Scientist: The target is a bacterial sugar isomerase involved in processing exogenous sialic acid.

Target sequence: MQWVLAYLAKTPLAQLSCGRHEIDGELIFMNVMEFDTQLAENKKAEMHQTYADVQLLISGIEGIEYSVLTPTEHLEPYHADDDYQLIAEIPDKSQLRMLPGMFAVFLPGEPHKPGCQIAGSGTIKKAVVKVHYSLL

Starting minibinder: MVKVKVEESEDGKSVTVTVKDDDYEVEVTFEKNEKGEVKLNPIEIYDLNGEELYYIRKKGNTLEVEVRR

Modelled complex:
Amino acid sequence: MQWVLAYLAKTPLAQLSCGRHEIDGELIFMNVMEFDTQLAENKKAEMHQTYADVQLLISGIEGIEYSVLTPTEHLEPYHADDDYQLIAEIPDKSQLRMLPGMFAVFLPGEPHKPGCQIAGSGTIKKAVVKVHYSLL
Amino acid sequence: MVKVKVEESEDGKSVTVTVKDDDYEVEVTFEKNEKGEVKLNPIEIYDLNGEELYYIRKKGNTLEVEVRR
């Protein structure tokens, strides 16, 4: 984890182009994206098996629903090619609001719903660093 | 200076913890169960300097906010 933090601290994040950026082959890579937040009720949550997520906000305001409880029932199929699984409801969820320049980490099996609208619709730019579970 | 605020929602069904320092602010909202107990999901929050960690967790019957240095 310290390597990822040092990388983020040295990187001019606002200047990154959208798309995939490799950091250490397939062990560590980053997806940069820009989109409008949506109402939480119009989104599905997600969880991963292979990679942990470092969810970093570059600009805008983002809400993230999350839990540390791994759901075991009523799961949609796991998509191994892209390491995701959609979940309709997060059990015992909490809601996080972050400002730009901050990030949270979600481990494999921890459900989360990023990109949620807090106070009206707004555009966000964010980076998600994927860290392979073998490095955890 | 780090400031921590804990507020109950108007309907009494949730609790919001706000942690603010000079340049950063985070809010986490925890729902209550039917007994009025807060359902806590611990969370670690990092800044871009990579040296400070804000951490909200349950310690016994209290909420604890930790700033690591």

Colleague: All structures and binding outcomes here are computed predictions, not measurements.

Scientist: What happens with valine in place of Tyr24 and histidine in place of Asn41 in the binder?

Colleague: Predicted binding is far weaker, with no dependable docked structure, so the start remains the current lead. Tyr24, on binder strand 3, rests against the target's Gly101 and Met102. Asn41, in a loop, hydrogen-bonds to the target's Tyr66, Ser67, Val68, Asp92 and Ser94. Histidine may fit that network badly, though either edit could be responsible.

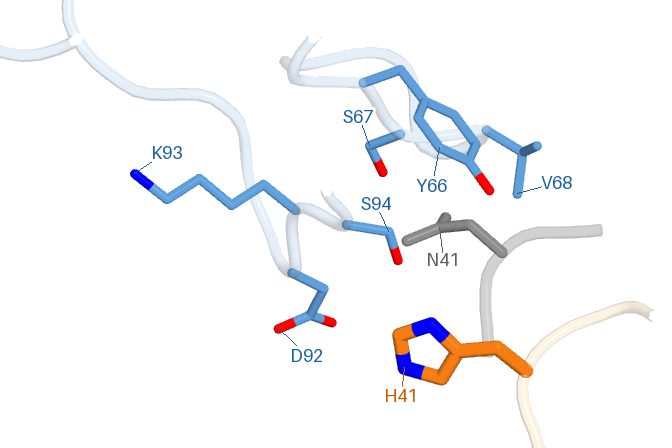
Histidine in place of Asn41, overlaid on the earlier pose near target Tyr66, Ser67 and Ser94, with the old side chain gray, the new orange and target residues blue. In every panel, a dashed line is a polar contact in that particular model; only those that persist from model to model count as bonds in the text.

Scientist: And glutamate in place of Tyr24, with phenylalanine in place of Ile43?

Colleague: That ranks far lower, and its placement is uncertain. Ile43, on strand 4, nestles against the target's Tyr66, Ala104 and Phe106. A ring might crowd that spot, while glutamate puts charge where Tyr24 touched nonpolar surface.

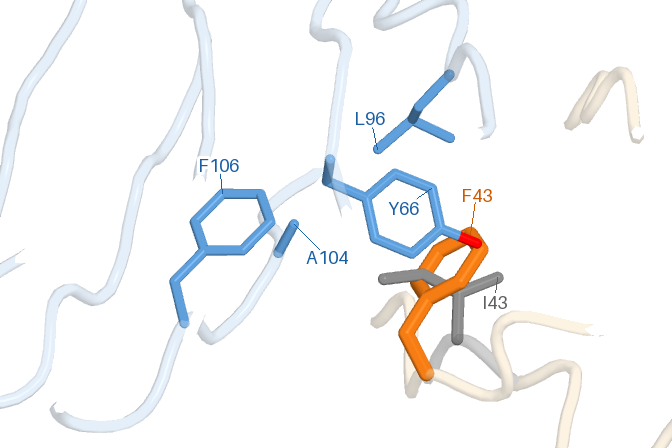
Phenylalanine in place of Ile43, beside target Tyr66, Ala104 and Phe106.

Scientist: What about glutamate in place of Thr29, valine in place of Leu40 and isoleucine in place of Leu48?

Colleague: This is a better predicted binder and becomes the current lead. Position 29 keeps its backbone hydrogen bond to target Gln95, and loop position 40 makes no lasting contact either way. Loop residue 48 stays bonded to the target's Gly101 backbone but trades contact with Leu56 for Leu13. Isoleucine may suit those leucines better, but no edit is tested alone.

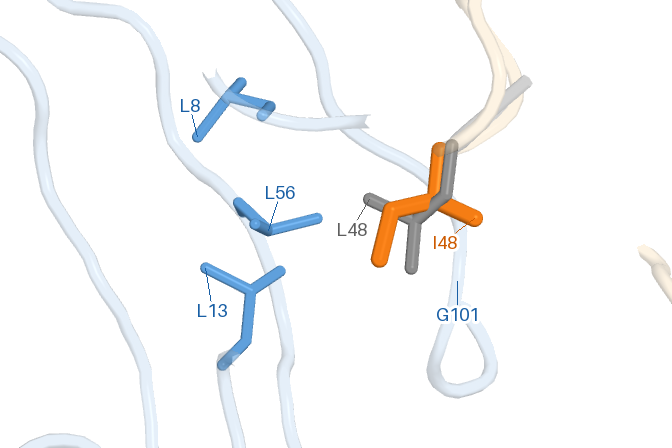
Isoleucine in place of Leu48, among target Leu8, Leu13, Leu56 and Gly101.

Scientist: Suppose we put methionine in place of Glu25, tyrosine in place of Asn41 and aspartate in place of Pro42?

Colleague: Predicted binding is much weaker, and the binder finds no reliable position. Methionine cannot make Glu25's salt bridge to target Arg97, and tyrosine is unlikely to reproduce Asn41's bonds. Pro42 lay against target Val68, an unpromising neighbour for aspartate's charge.

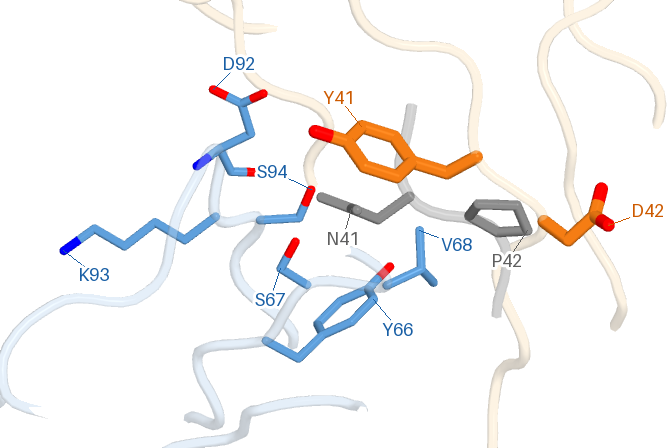
Tyrosine in place of Asn41 and aspartate in place of Pro42, overlaid on the earlier pose near target Ser67, Val68 and Asp92.

Scientist: How about valine in place of Asn41 and leucine in place of Pro42?

Colleague: It too ranks far lower, without a trustworthy complex. Valine is compact but has no side-chain donor or acceptor, so size alone probably cannot substitute for asparagine's amide. Losing proline may also loosen the loop.

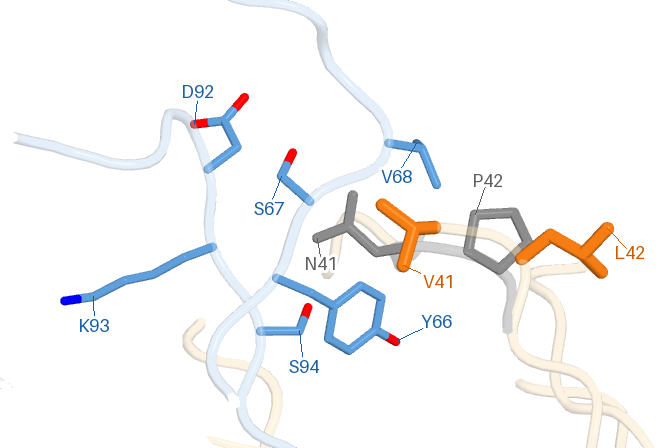
Valine in place of Asn41 and leucine in place of Pro42, overlaid on the earlier pose near target Ser67, Val68 and Ser94.

Scientist: What does aspartate in place of both Glu25 and Glu27 do?

Colleague: It gives a poorer predicted binder. Both strand 3 positions still form salt bridges with target Arg97, but position 25 loses the backbone hydrogen bond it has to target Leu99 in the current lead. Aspartate is shorter and less suited to strands, so it may keep the charge pairing at the expense of backbone alignment.

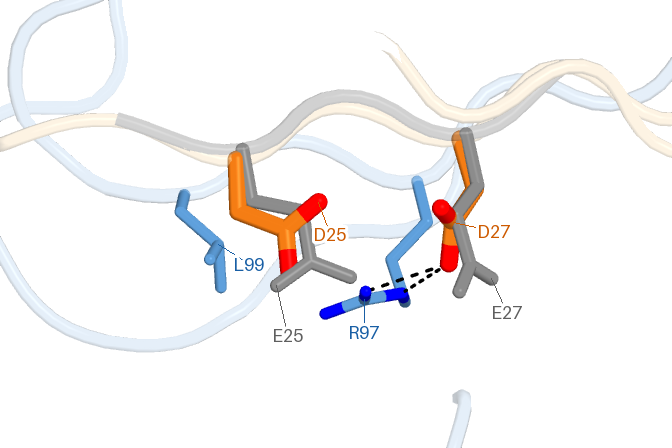
Aspartate in place of Glu25 and Glu27, beside target Arg97 and Leu99.

Scientist: And isoleucine in place of Tyr46, with serine in place of Asp47?

Colleague: Predicted binding is far weaker. On strand 4, Tyr46 lies against the target's Leu5, Phe103 and Val105. Isoleucine keeps the backbone bond to Phe103 but no longer reaches Val105, while position 47 only grazes the target either way. Binder Tyr24 also loses target Gly101, and Glu25 loses its bond to Leu99, suggesting a wider shift.

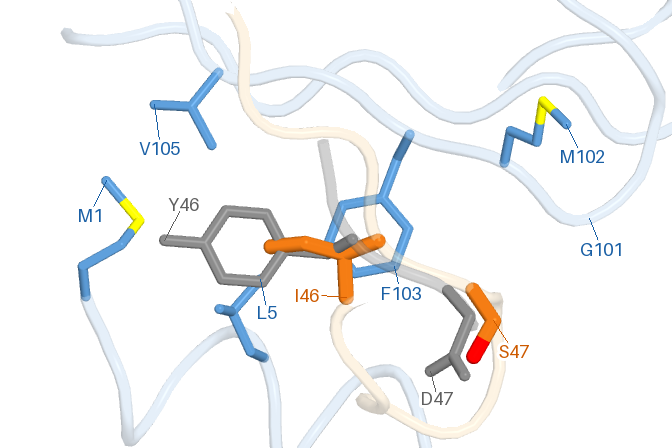
Isoleucine in place of Tyr46 and serine in place of Asp47, near target Leu5, Phe103 and Val105.

Scientist: What about phenylalanine in place of Tyr24, proline in place of Glu25 and phenylalanine in place of Asn41?

Colleague: The design ranks much lower, with no convincing docking. Position 24 keeps a ring, but proline has neither the charge for target Arg97 nor a backbone NH for strand pairing. Phenylalanine at 41 removes the hydrogen-bonding amide. The blame cannot be divided among them.

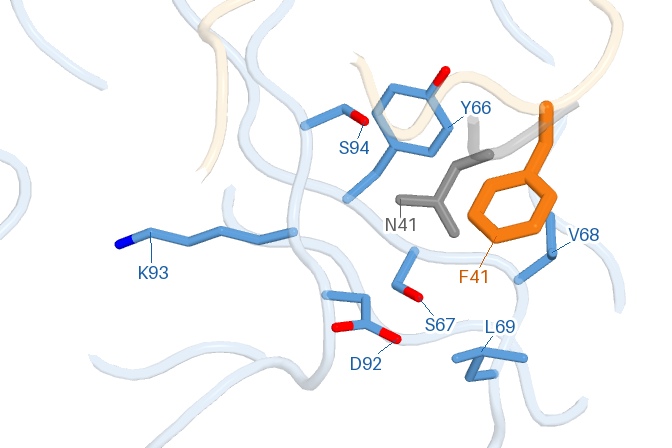
Phenylalanine in place of Asn41, near target Tyr66, Ser67, Asp92 and Ser94.

Scientist: Take tyrosine in place of Glu27 and isoleucine in place of Tyr46.

Colleague: That is a far poorer predicted binder, and its pose is unresolved. Glu27 meets target Arg97 through both backbone and charge, and tyrosine cannot supply the charge. Isoleucine at 46 has now accompanied two steep drops, hinting that the ring there matters.

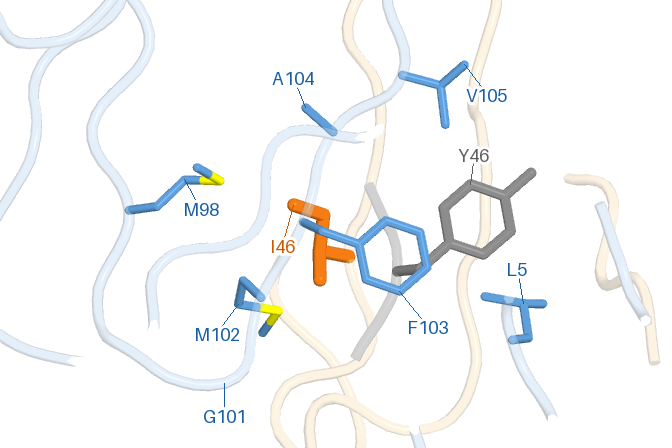
Isoleucine in place of Tyr46, overlaid on the earlier pose near target Leu5, Phe103 and Val105.

Scientist: How does isoleucine in place of Val28, with proline in place of Glu52, fare?

Colleague: Predicted binding is stronger, and both edits join the current lead. On strand 3, Val28 touched target Tyr66, whereas the longer isoleucine meets Leu96. Binder Ile43 gains contact with Ala104, though Tyr24, Asn41 and Tyr46 stop packing against the target's Gly101, Ser94 and Leu5, respectively. Position 52 has no persistent target contact. Better nonpolar fit or a loop stiffened by proline could explain the gain.

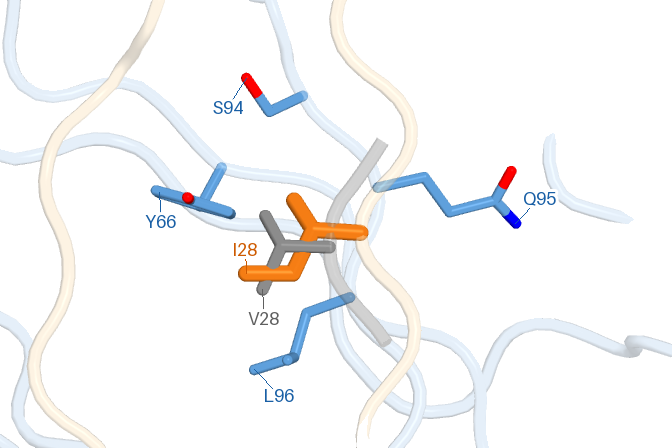
Isoleucine in place of Val28, near target Tyr66 and Leu96.

Scientist: And tryptophan in place of Ile43, with phenylalanine in place of Leu53?

Colleague: It ranks far lower, leaving no credible bound arrangement. Leu53, on strand 5, only brushes target Met102, while Ile43 sits against Tyr66, Ala104 and Phe106. As with phenylalanine earlier, an aromatic at 43 may be too bulky, though neither comes alone.

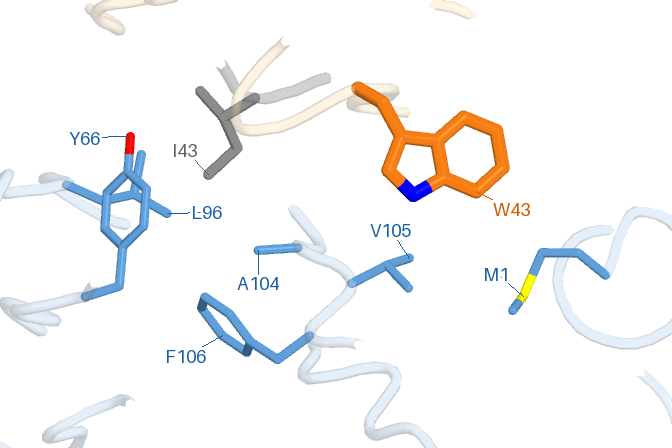
Tryptophan in place of Ile43, among target Tyr66, Ala104 and Phe106.

Scientist: What about tyrosine in place of Asn41 and valine in place of Asn49?

Colleague: Predicted binding is again much weaker, and the docking is unreliable. Loop residue Asn49 hardly reaches the target's Leu5 and Ala9, so losing Asn41's network is the likelier cause. Every design replacing Asn41 has dropped sharply, always alongside other edits.

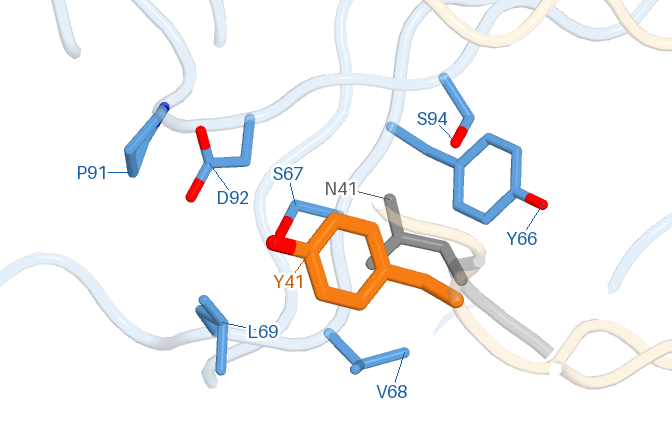
Tyrosine in place of Asn41, near target Tyr66, Ser67, Asp92 and Ser94.

Scientist: Suppose isoleucine goes in place of Val26 and glutamine in place of Glu31?

Colleague: The result is a far poorer predicted binder. On strand 3, Val26 only skims the target, and isoleucine makes firmer contact with its Met102. Binder Asn41 also regains packing against Ser94. But neighbouring Glu25 loses both its backbone bond and packing with target Leu99, and the uncharged Gln31 mostly lets go of target Lys93. The added bulk may push the strand away, or the lost charge may matter.

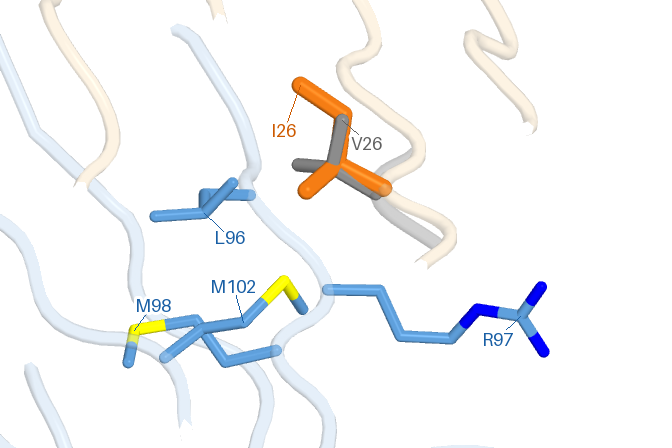
Isoleucine in place of Val26, near target Leu96, Met98 and Met102.

Scientist: And serine in place of Ile45, with valine in place of Leu53?

Colleague: This ranks far lower, with no well-defined complex. Ile45, on strand 4, presses against the target's Met98 and Met102, and a small polar serine would probably leave them poorly covered. Leu53 contributes little direct contact, but shrinking it could disturb the binder's fold.

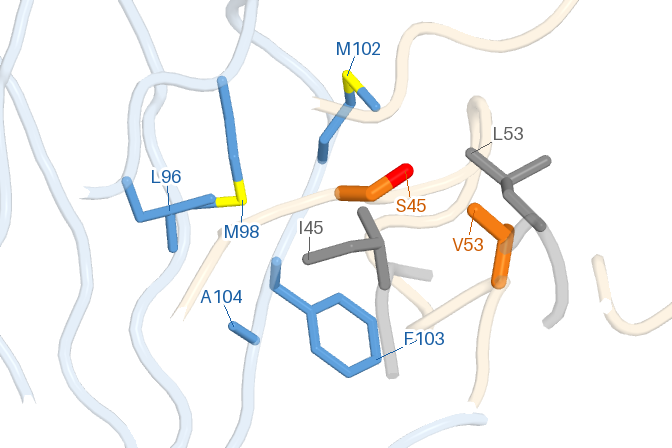
Serine in place of Ile45 and valine in place of Leu53, overlaid on the earlier pose near target Met98 and Met102.

Scientist: What about asparagine in place of Asp23 and tyrosine in place of Glu27?

Colleague: Predicted binding is far weaker, and the binder's position is doubtful. Loop residue Asp23 scarcely meets target Leu99, so suspicion falls on losing Glu27's salt bridge to Arg97, as in the earlier design with tyrosine there.

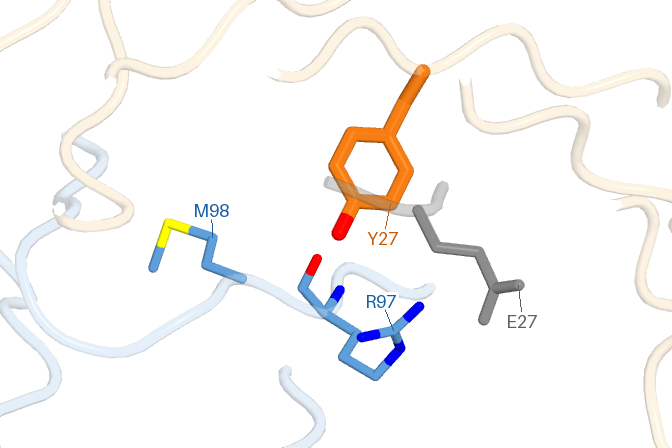
Tyrosine in place of Glu27, overlaid on the earlier pose near target Arg97 and Met98.

Scientist: How about isoleucine in place of both Val2 and Val4?

Colleague: That ranks higher, and both edits are kept. Neither position 2, in a loop, nor position 4, on strand 1, holds a target contact before or after, so contacts don't explain it. Packing within the binder may improve.

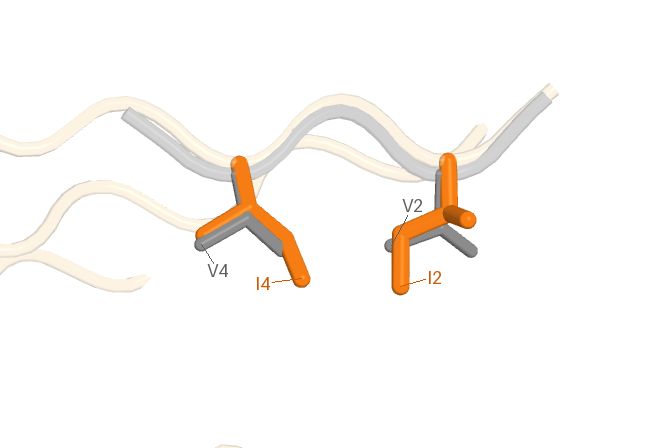
Isoleucine in place of Val2 and Val4, with no target residue close enough to draw.

Scientist: Which design is best overall?

Colleague: That last one, a far better predicted binder than the start, with a confidently modelled interface. It carries Ile2, Ile4, Ile28, Glu29, Val40, Ile48 and Pro52.

Final sequence: MIKIKVEESEDGKSVTVTVKDDDYEVEIEFEKNEKGEVKVNPIEIYDINGEPLYYIRKKGNTLEVEVRR

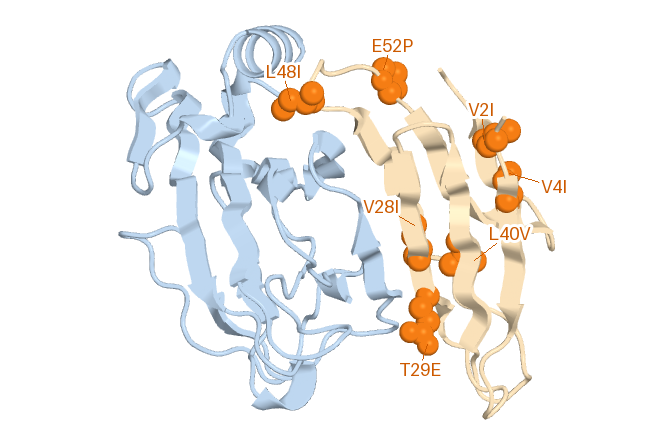
The whole final complex, with the target pale blue, the binder pale orange and side chains that differ from the start as orange spheres.

Scientist: So what does this target want from a binder?

Colleague: The predictions favor backbone pairing along two stretches: binder residues 25, 27 and 29 with target Leu99, Arg97 and Gln95, and binder residues 46 and 48 with Phe103 and Gly101. They favor glutamates at 25 and 27 for target Arg97, and asparagine at 41 for the polar site around Ser67 and Ser94, with Lys39 pairing with target Asp92 nearby.

For packing, they favor isoleucines at 28, 43, 45 and 48, covering nonpolar target residues including Leu96, Phe106, Met98 and Leu13. Tyrosines at 24 and 46 lie against the target's Met102 and Phe103, and Pro42 against its Val68.

Since edits always come in groups, the cautions are inferences. The predictions argue against replacing Asn41 or Tyr46, shortening or neutralizing the glutamates facing Arg97, putting aromatics at 43 or a small polar residue at 45, and enlarging Val26 while removing Glu31's charge.